# Antibody mutations against a TusE/DsrC/DsvC family sulfur relay protein

The target, a TusE/DsrC/DsvC family sulfur relay protein from *Thermanaerosceptrum fracticalcis*: MAMARMDREGYLVDWSEWDEEVAQVLARDEGIEHLTEKHWLVISFIRNYYEDFQQIPSLRKICTHTGLNTLEIYRLFPSGPVRGPCRIAGLSSLSGC

The starting antibody Fv, with VH and VL each numbered sequentially: VH: QVQLVQSGAEVKKPGSSVKVSCKASGGTSDLERISWVRQAPGQGLEWMGGIVLSIGTANYAQKFQGRVTITADESTSTAYMELSSLRSEDTAVYYCARLGILFRELDFWGQGTLVTVSS VL: DIQMTQSPSSLSASVGDRVTITCRASQSVLFFLNWYQQKPGKAPKLLIYAASNLQSGVPSRFSGSGSGTDFTLTISSLQPEDFATYYCQQNFKKPLTFGQGTKVEIK

The predicted pose of the binder on its target:
Amino acid sequence: MAMARMDREGYLVDWSEWDEEVAQVLARDEGIEHLTEKHWLVISFIRNYYEDFQQIPSLRKICTHTGLNTLEIYRLFPSGPVRGPCRIAGLSSLSGC
Amino acid sequence: QVQLVQSGAEVKKPGSSVKVSCKASGGTSDLERISWVRQAPGQGLEWMGGIVLSIGTANYAQKFQGRVTITADESTSTAYMELSSLRSEDTAVYYCARLGILFRELDFWGQGTLVTVSS
Amino acid sequence: DIQMTQSPSSLSASVGDRVTITCRASQSVLFFLNWYQQKPGKAPKLLIYAASNLQSGVPSRFSGSGSGTDFTLTISSLQPEDFATYYCQQNFKKPLTFGQGTKVEIK
């Protein structure tokens, strides 16, 4: 099975190679065994927002558009409510994660 | 609440261009996205591209890259789609529709603009 | 690009029938799938978003199910106003792609 290309720090190189399998691999690295529907709402919103604005959305925008409160997002993403889902969405520290 | 009103029908000759307008009202402007979808007579729906009204950033389906230009005037909440080098195969109803950010659902549609390309 | 394949291409049914339309994606789109209804001469109308969520104002006889690659739109008891063409659309990855459509006709 061909894996999507990752850079030396484990970040996705090519945005177009992202898919469910890549997201699951990144999620396990972030301490998330299984991505639930609520996880996918956050991840999908970040990807959609970044494609449109070339910026990572604020936590407030994530809450507003997903309908999840800040506590729920913190529970979903152990490494941080923006950093965690940002990485799983295929973005890197160079994108402002 | 949200309404999308498009410009009227057009008859065009092959090789010319057409520009269709889509005025949005009743929506939020900072994340408002307008997509363009066309439908040839008796055929299915085809996504052409879209634009974020607030920043004017457009994106295109690869099939239309180079022939379609999508622009916006945020001050009037109006999106425009211009299709160049028209062919008879471009005869279609052209729809604008609002694209949701979370599920990318097309929840509100304009009335459609018939563009007829004939010699 | 993610290809969306609907079946059947057309069907004939009587008022009161249960109608089932399927949509298959060439790769997983999870639950990121929408359904639209289009009547002749009219713009499409959103019916279902996120595979199974009924859009406001849509009758409860419409339902959606499925995830991953296989999705179903069901009309539990077909009504005269349901004669239309139905489209699925994935929104997991750009470009957004539609199925070819399923025309539902009265028998």

All structures and binding effects were predicted from computer models, not measured.

## Mutant 1

With glutamine in place of VH Ser54 and tyrosine in place of VL Leu30, computed binding went down sharply. VH Gln54 found no lasting partner. VL Tyr30 still lay against the target's Glu20 and Trp40, but VL Ser28 and Lys93 lost their hydrogen bonds, suggesting that the ring disturbed its surroundings. The starting design remained the running best.

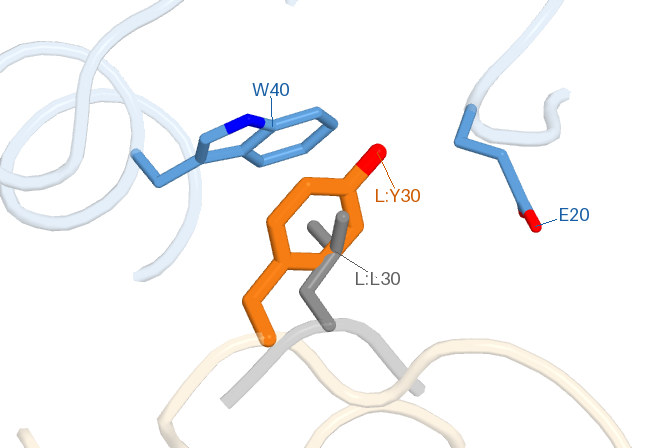
Tyrosine (orange) in place of VL Leu30 (gray), beside the target's Glu20 and Trp40 (blue). Only one of the repeated predictions is pictured each time, with dashes for its possible hydrogen bonds; only those that persist from model to model count as bonds in the text.

## Mutant 2

Phenylalanine in place of VH Val52, lysine in place of VH Phe103 and aspartate in place of VL Ser28 came out far behind in the prediction. No reliable complex emerged, so explanations are tentative. The original residues had met the target's Asp52 and Phe53, Leu41, and Glu20, respectively; crowding, a charge beside leucine and acid-acid repulsion were all possible.

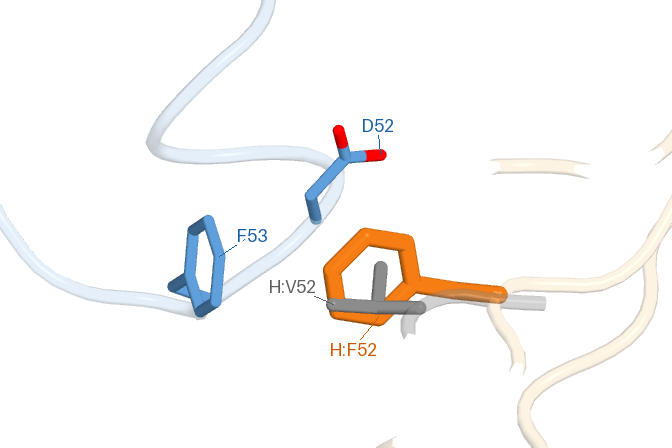
Phenylalanine in place of VH Val52, with the target's Asp52 and Phe53.

## Mutant 3

Phenylalanine in place of VH Ile101, isoleucine in place of VH Leu102 and tyrosine in place of VL Phe92 were together expected to hurt. VH Phe101 additionally reached the target's Phe53, and the other two gained hydrogen bonds. However, VH Arg104 no longer nestled against target Asn48, nor VL Phe31 against Leu41, perhaps offsetting those gains.

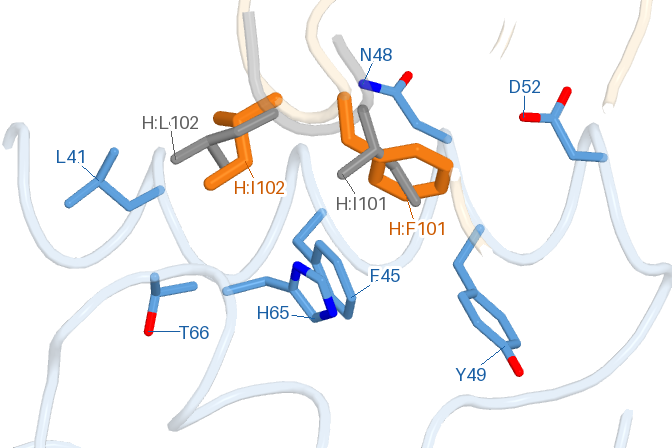
Phenylalanine and isoleucine in place of VH Ile101 and Leu102, near target Leu41, Phe45 and Tyr49.

## Mutant 4

Computed binding went up with glutamine in place of VH Arg104 and leucine in place of VL Lys93. VH Gln104 still touched the target's Asn48 but gave up a salt bridge to Glu51, which VL Lys94 took over. VL Leu93 exchanged a hydrogen bond to the backbone of target Trp18 for packing, plausibly suiting that aromatic residue. This became the running best.

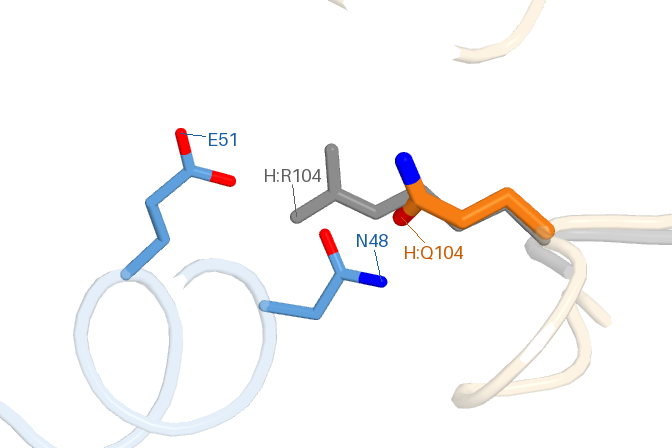
Glutamine in place of VH Arg104, with the target's Asn48 and Glu51.

## Mutant 5

Valine in place of VH Leu31, isoleucine in place of VH Val52 and threonine in place of VL Lys94 came out behind in the prediction. The shorter VH Val31 missed the target's Tyr49, while VH Ile52 added no partners. VL Thr94 reduced the salt bridge with target Glu51 to a hydrogen bond, a likely cost on this acidic patch.

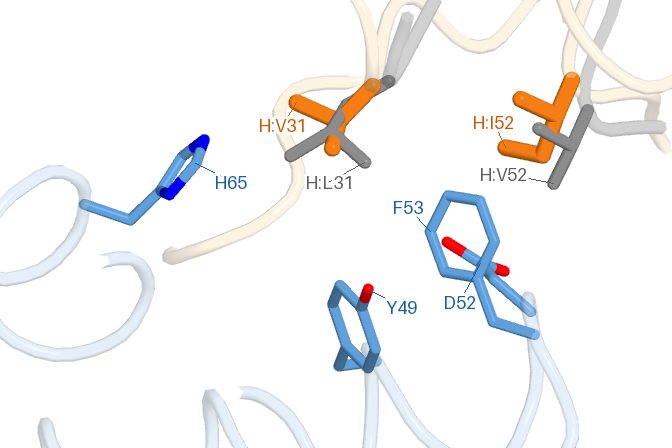
Valine and isoleucine in place of VH Leu31 and Val52, near target Tyr49, Asp52 and Phe53.

## Mutant 6

Isoleucine in place of both VH Arg33 and VL Leu30 was expected to help, and this mutant became the running best. VH Ile33 stayed against the target's Asp52 without the salt bridge, and VH Asn59 now hydrogen-bonded to that acid, possibly compensating. VH Thr57 and Ile101 gained contact with target Gln54 and Phe53, respectively. VL Ile30 kept leucine's partners.

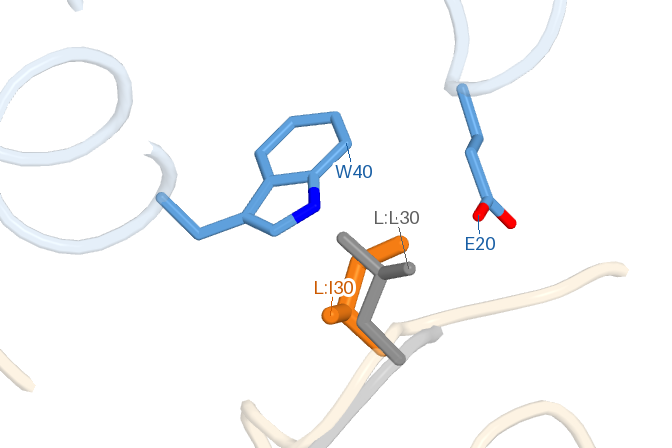
Isoleucine in place of VL Leu30, with the target's Glu20 and Trp40.

## Mutant 7

Phenylalanine in place of VH Leu31, glutamine in place of VL Phe31 and arginine in place of VL Phe92 sent computed binding far down. VH Phe31 slipped away from the target's Phe53 and His65. Both polar VL replacements only grazed the target and lost Trp40, suggesting that its large ring needed nonpolar cover.

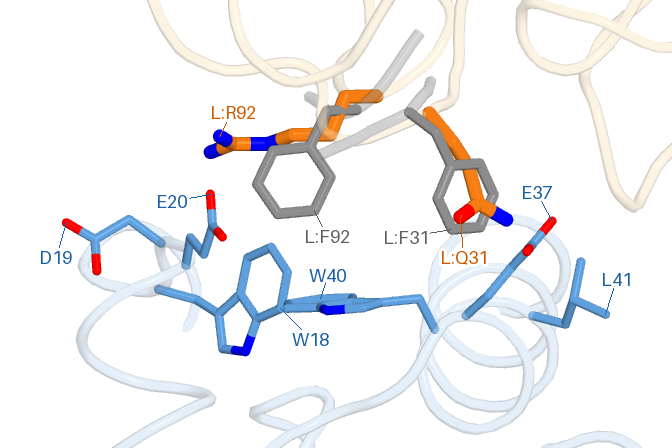
Glutamine and arginine in place of VL Phe31 and Phe92, near target Trp18, Trp40 and Leu41.

## Mutant 8

Glutamate in place of VH Asp30 and asparagine in place of VH Thr57 left computed binding about level. The longer acid preserved the salt bridge to the target's Lys61. VH Asn57 traded contact with target Gln54 for a hydrogen bond to the Asp52 backbone, while VL Lys94 lost its bridge to Asp52. Neither mutation was kept.

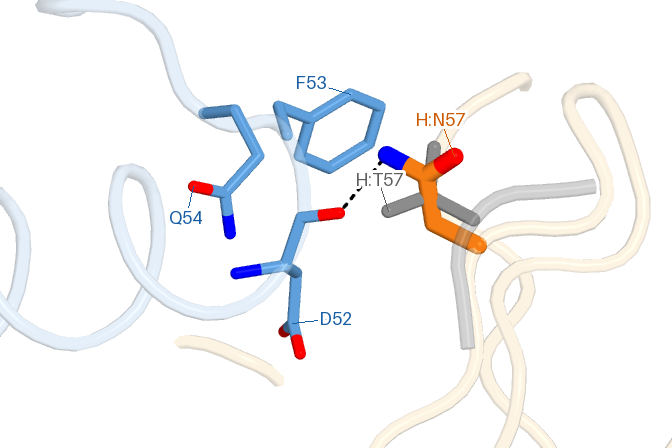
Asparagine in place of VH Thr57, with the target's Asp52, Phe53 and Gln54.

## Mutant 9

In VL, methionine in place of Phe31, tyrosine in place of Phe32 and valine in place of Phe92 came out behind in the prediction. VL Tyr32 added hydrogen bonds to the target's Ser44 and Trp40 backbone. Yet VL Met31 retained only target Glu37, and VL Val92 only Trp18. Removing two rings from Trp40 probably outweighed the new bonds.

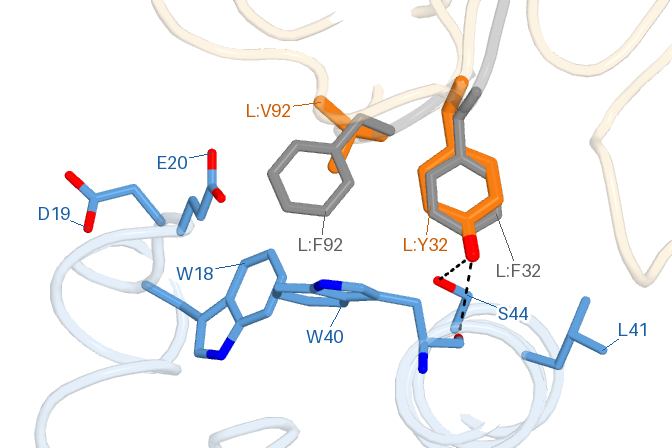
Tyrosine and valine in place of VL Phe32 and Phe92, near target Trp18, Trp40 and Ser44.

## Mutant 10

Tyrosine in place of both VH Leu31 and VL Ser28 made little difference to computed binding, and the running best stood. VH Tyr31 held the target's Phe53 and exchanged His65 for a hydrogen bond to Lys61. VL Tyr28 leaned on target Glu20 instead of hydrogen-bonding to it. Gains and losses apparently balanced.

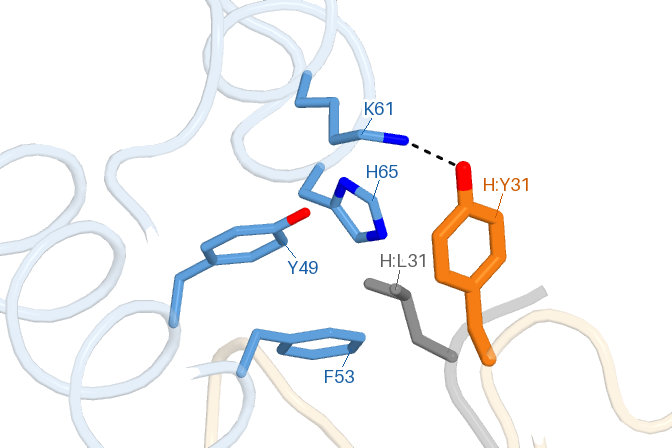
Tyrosine in place of VH Leu31, with the target's Phe53, Lys61 and His65.

## Mutant 11

Arginine in place of VH Thr57, valine in place of VH Ile101 and glycine in place of VL Asn91 came out ahead in the prediction. VH Arg57 kept contact with the target's Gln54 and added hydrogen bonds to the Glu51 and Asp52 backbone, whose carbonyls suit such a donor. VH Val101 lost target Phe53 but settled against Asn48, which VL Gly91 only brushed. The three mutations, whose contributions could not be separated, entered the running best.

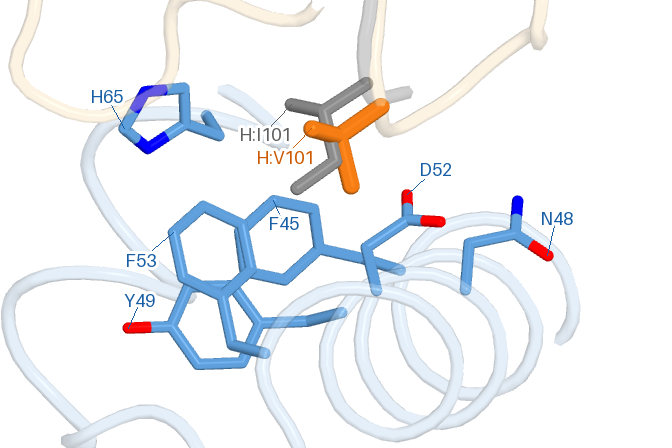
Valine in place of VH Ile101, with the target's Phe45, Asn48, Tyr49 and Phe53.

## Mutant 12

Computed binding scarcely moved with arginine in place of VH Ser29 and lysine in place of VH Arg57. VH Arg29 made no stable contact. VH Lys57 still touched the target's Gln54 but lost arginine's hydrogen bonds, so these were either dispensable or offset by a new one from VH Asp30 to target His65. The running best was unchanged.

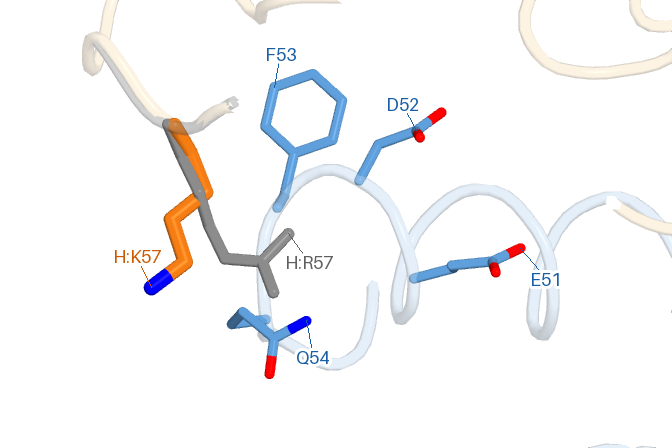
Lysine in place of VH Arg57, with the target's Glu51, Asp52 and Gln54.

## Mutant 13

Methionine in place of VH Ile33 and asparagine in place of VL Ser28 were expected neither to help nor to hurt, and were not kept. Methionine rested on the target's Asp52 as isoleucine had. VL Asn28 touched target Glu20 without serine's hydrogen bond, again suggesting that this bond was optional.

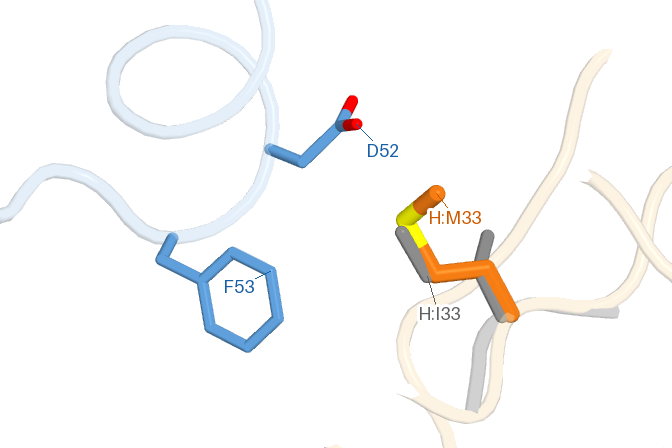
Methionine in place of VH Ile33, with the target's Asp52 and Phe53.

## Mutant 14

With leucine in place of VH Ile55 and tyrosine in place of VL Ile30, computed binding went down. VH Leu55 maintained contact with the target's Phe53. VL Tyr30 hydrogen-bonded to target Glu20, but VL Ser28 lost its own bond there and VL Phe31 left Trp40. As in mutant 1, tyrosine seemed to displace its neighbors.

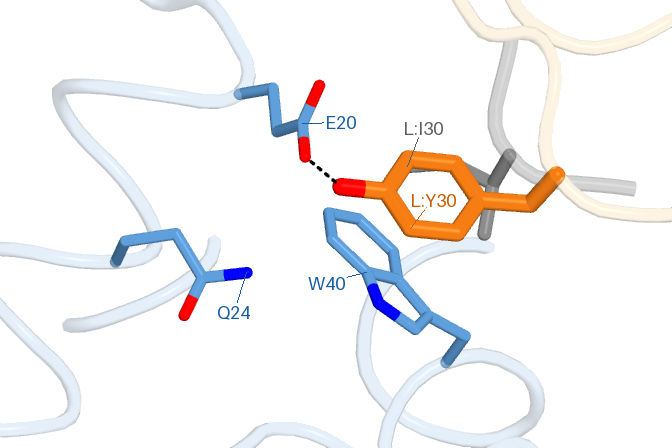
Tyrosine in place of VL Ile30, with the target's Glu20, Gln24 and Trp40.

## Mutant 15

Serine in place of VH Val101 and phenylalanine in place of VH Leu102 were expected to hurt. VH Ser101 kept the backbone hydrogen bond to the target's Asn48 but stopped packing against Asn48 and Tyr49. VH Phe102 extended to target His65 and Thr66, while VL Phe31 lost Leu41. Serine may have been too small and polar for its aromatic surroundings.

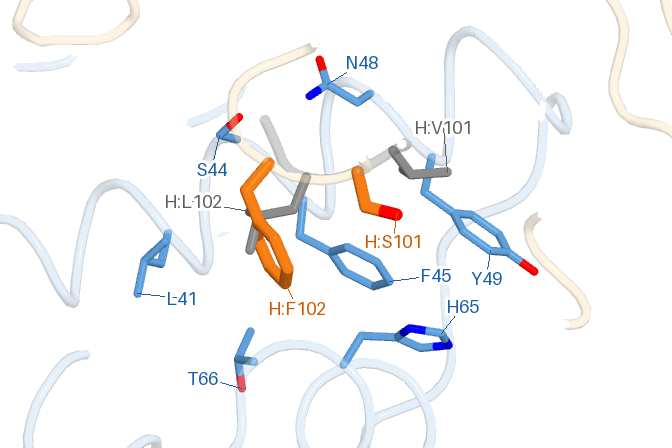
Serine and phenylalanine in place of VH Val101 and Leu102, near target Phe45, Asn48 and Tyr49.

## Mutant 16

Histidine in place of VH Ser54 and isoleucine in place of VH Leu102 came out even in the prediction, leaving the running best intact. VH His54 did not engage the target. VH Ile102 retained target Leu41 and Phe45, adding Thr66 and a backbone hydrogen bond to Ser44. Its tolerance here hinted that the other mutations accounted for mutant 3's decline.

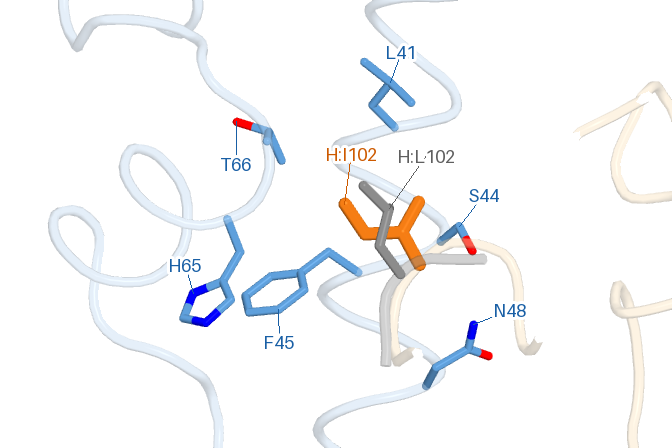
Isoleucine in place of VH Leu102, with the target's Leu41, Ser44, Phe45 and Thr66.

## Mutant 17

Asparagine in place of VH Arg57 and valine in place of VL Ile30 held computed binding roughly steady and were not adopted. VH Asn57 hydrogen-bonded to the backbone of target Asp52 and Phe53, suggesting that a positive charge was unnecessary here. The smaller VL Val30 still covered target Glu20 and Trp40.

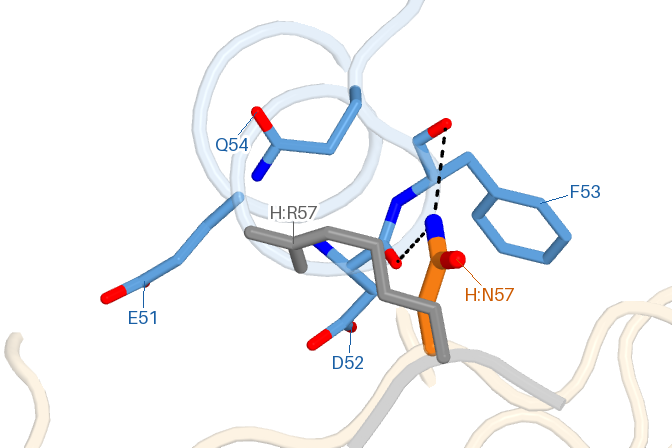
Asparagine in place of VH Arg57, with the target's Glu51, Asp52 and Phe53.

## Mutant 18

Threonine in place of VH Ile33, isoleucine in place of VH Val52 and glutamate in place of VL Phe31 came out behind in the prediction. VH Ile52 kept valine's partners, but VH Thr33 hardly reached the target's Asp52, and VH Asn59 lost its bond there. VL Glu31 abandoned target Trp40 and Leu41 and sat close to Glu37, probably adding repulsion to lost packing.

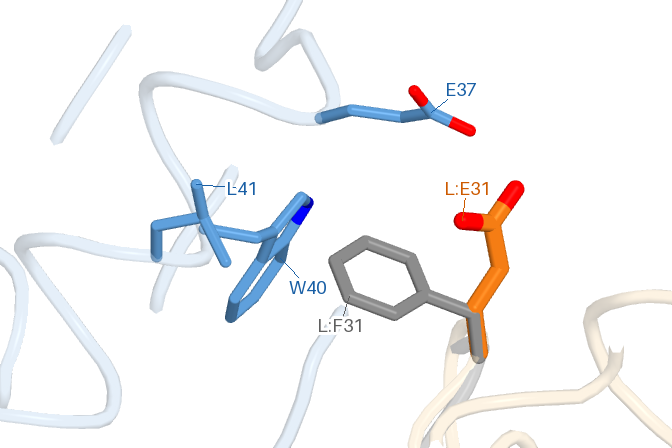
Glutamate in place of VL Phe31, with the target's Glu37, Trp40 and Leu41.

## The overall best

Mutant 11 was the overall best, far ahead of the starting design in predicted binding and with a confidently modelled interface. It carried VH Ile33, Arg57, Val101 and Gln104, and VL Ile30, Gly91 and Leu93.

Its sequence: VH: QVQLVQSGAEVKKPGSSVKVSCKASGGTSDLEIISWVRQAPGQGLEWMGGIVLSIGRANYAQKFQGRVTITADESTSTAYMELSSLRSEDTAVYYCARLGVLFQELDFWGQGTLVTVSS VL: DIQMTQSPSSLSASVGDRVTITCRASQSVIFFLNWYQQKPGKAPKLLIYAASNLQSGVPSRFSGSGSGTDFTLTISSLQPEDFATYYCQQGFLKPLTFGQGTKVEIK

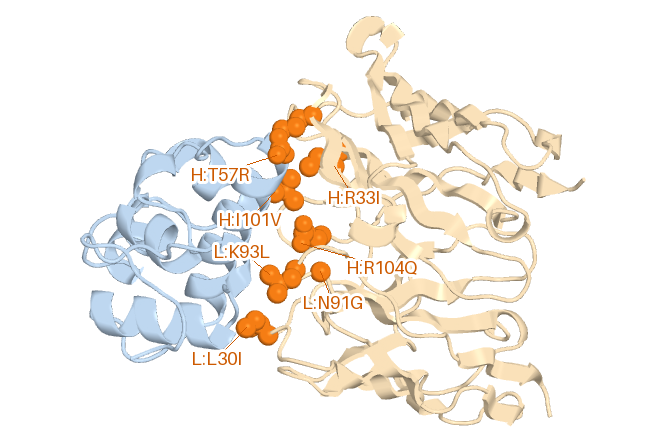
The final complex, with the target pale blue, the antibody pale orange and the mutated side chains as orange spheres.

## What the target wanted

The predictions favored nonpolar cover over two patches. The target's Trp18, Trp40 and Leu41 took phenylalanines at VL 31, 32 and 92, with aliphatic residues at VL 30 and 93. Target Phe45, Tyr49 and Phe53 took moderately sized hydrophobic residues at VH 31, 52, 55, 101 and 102, although tyrosine was tolerated at VH 31.

Around these patches, the favored designs paired an acid at VH 30 with target Lys61, and VL Lys94 with target Glu51 and Asp52. VH Asn59 supplied a hydrogen bond to Asp52, and the backbone of VH 101 and 102 bonded to target Asn48. VH 57 accepted arginine, lysine or asparagine. Salt bridges from VH 33 and 104 appeared dispensable.

Because mutations came in groups, the warnings were inferences. The predictions disfavored replacing VL Phe31, putting arginine or valine at VL 92, tyrosine at VL 30, larger residues at VH 52, and serine or phenylalanine at VH 101. Extra hydrogen bonds did not rescue mutants that uncovered the target's Trp40.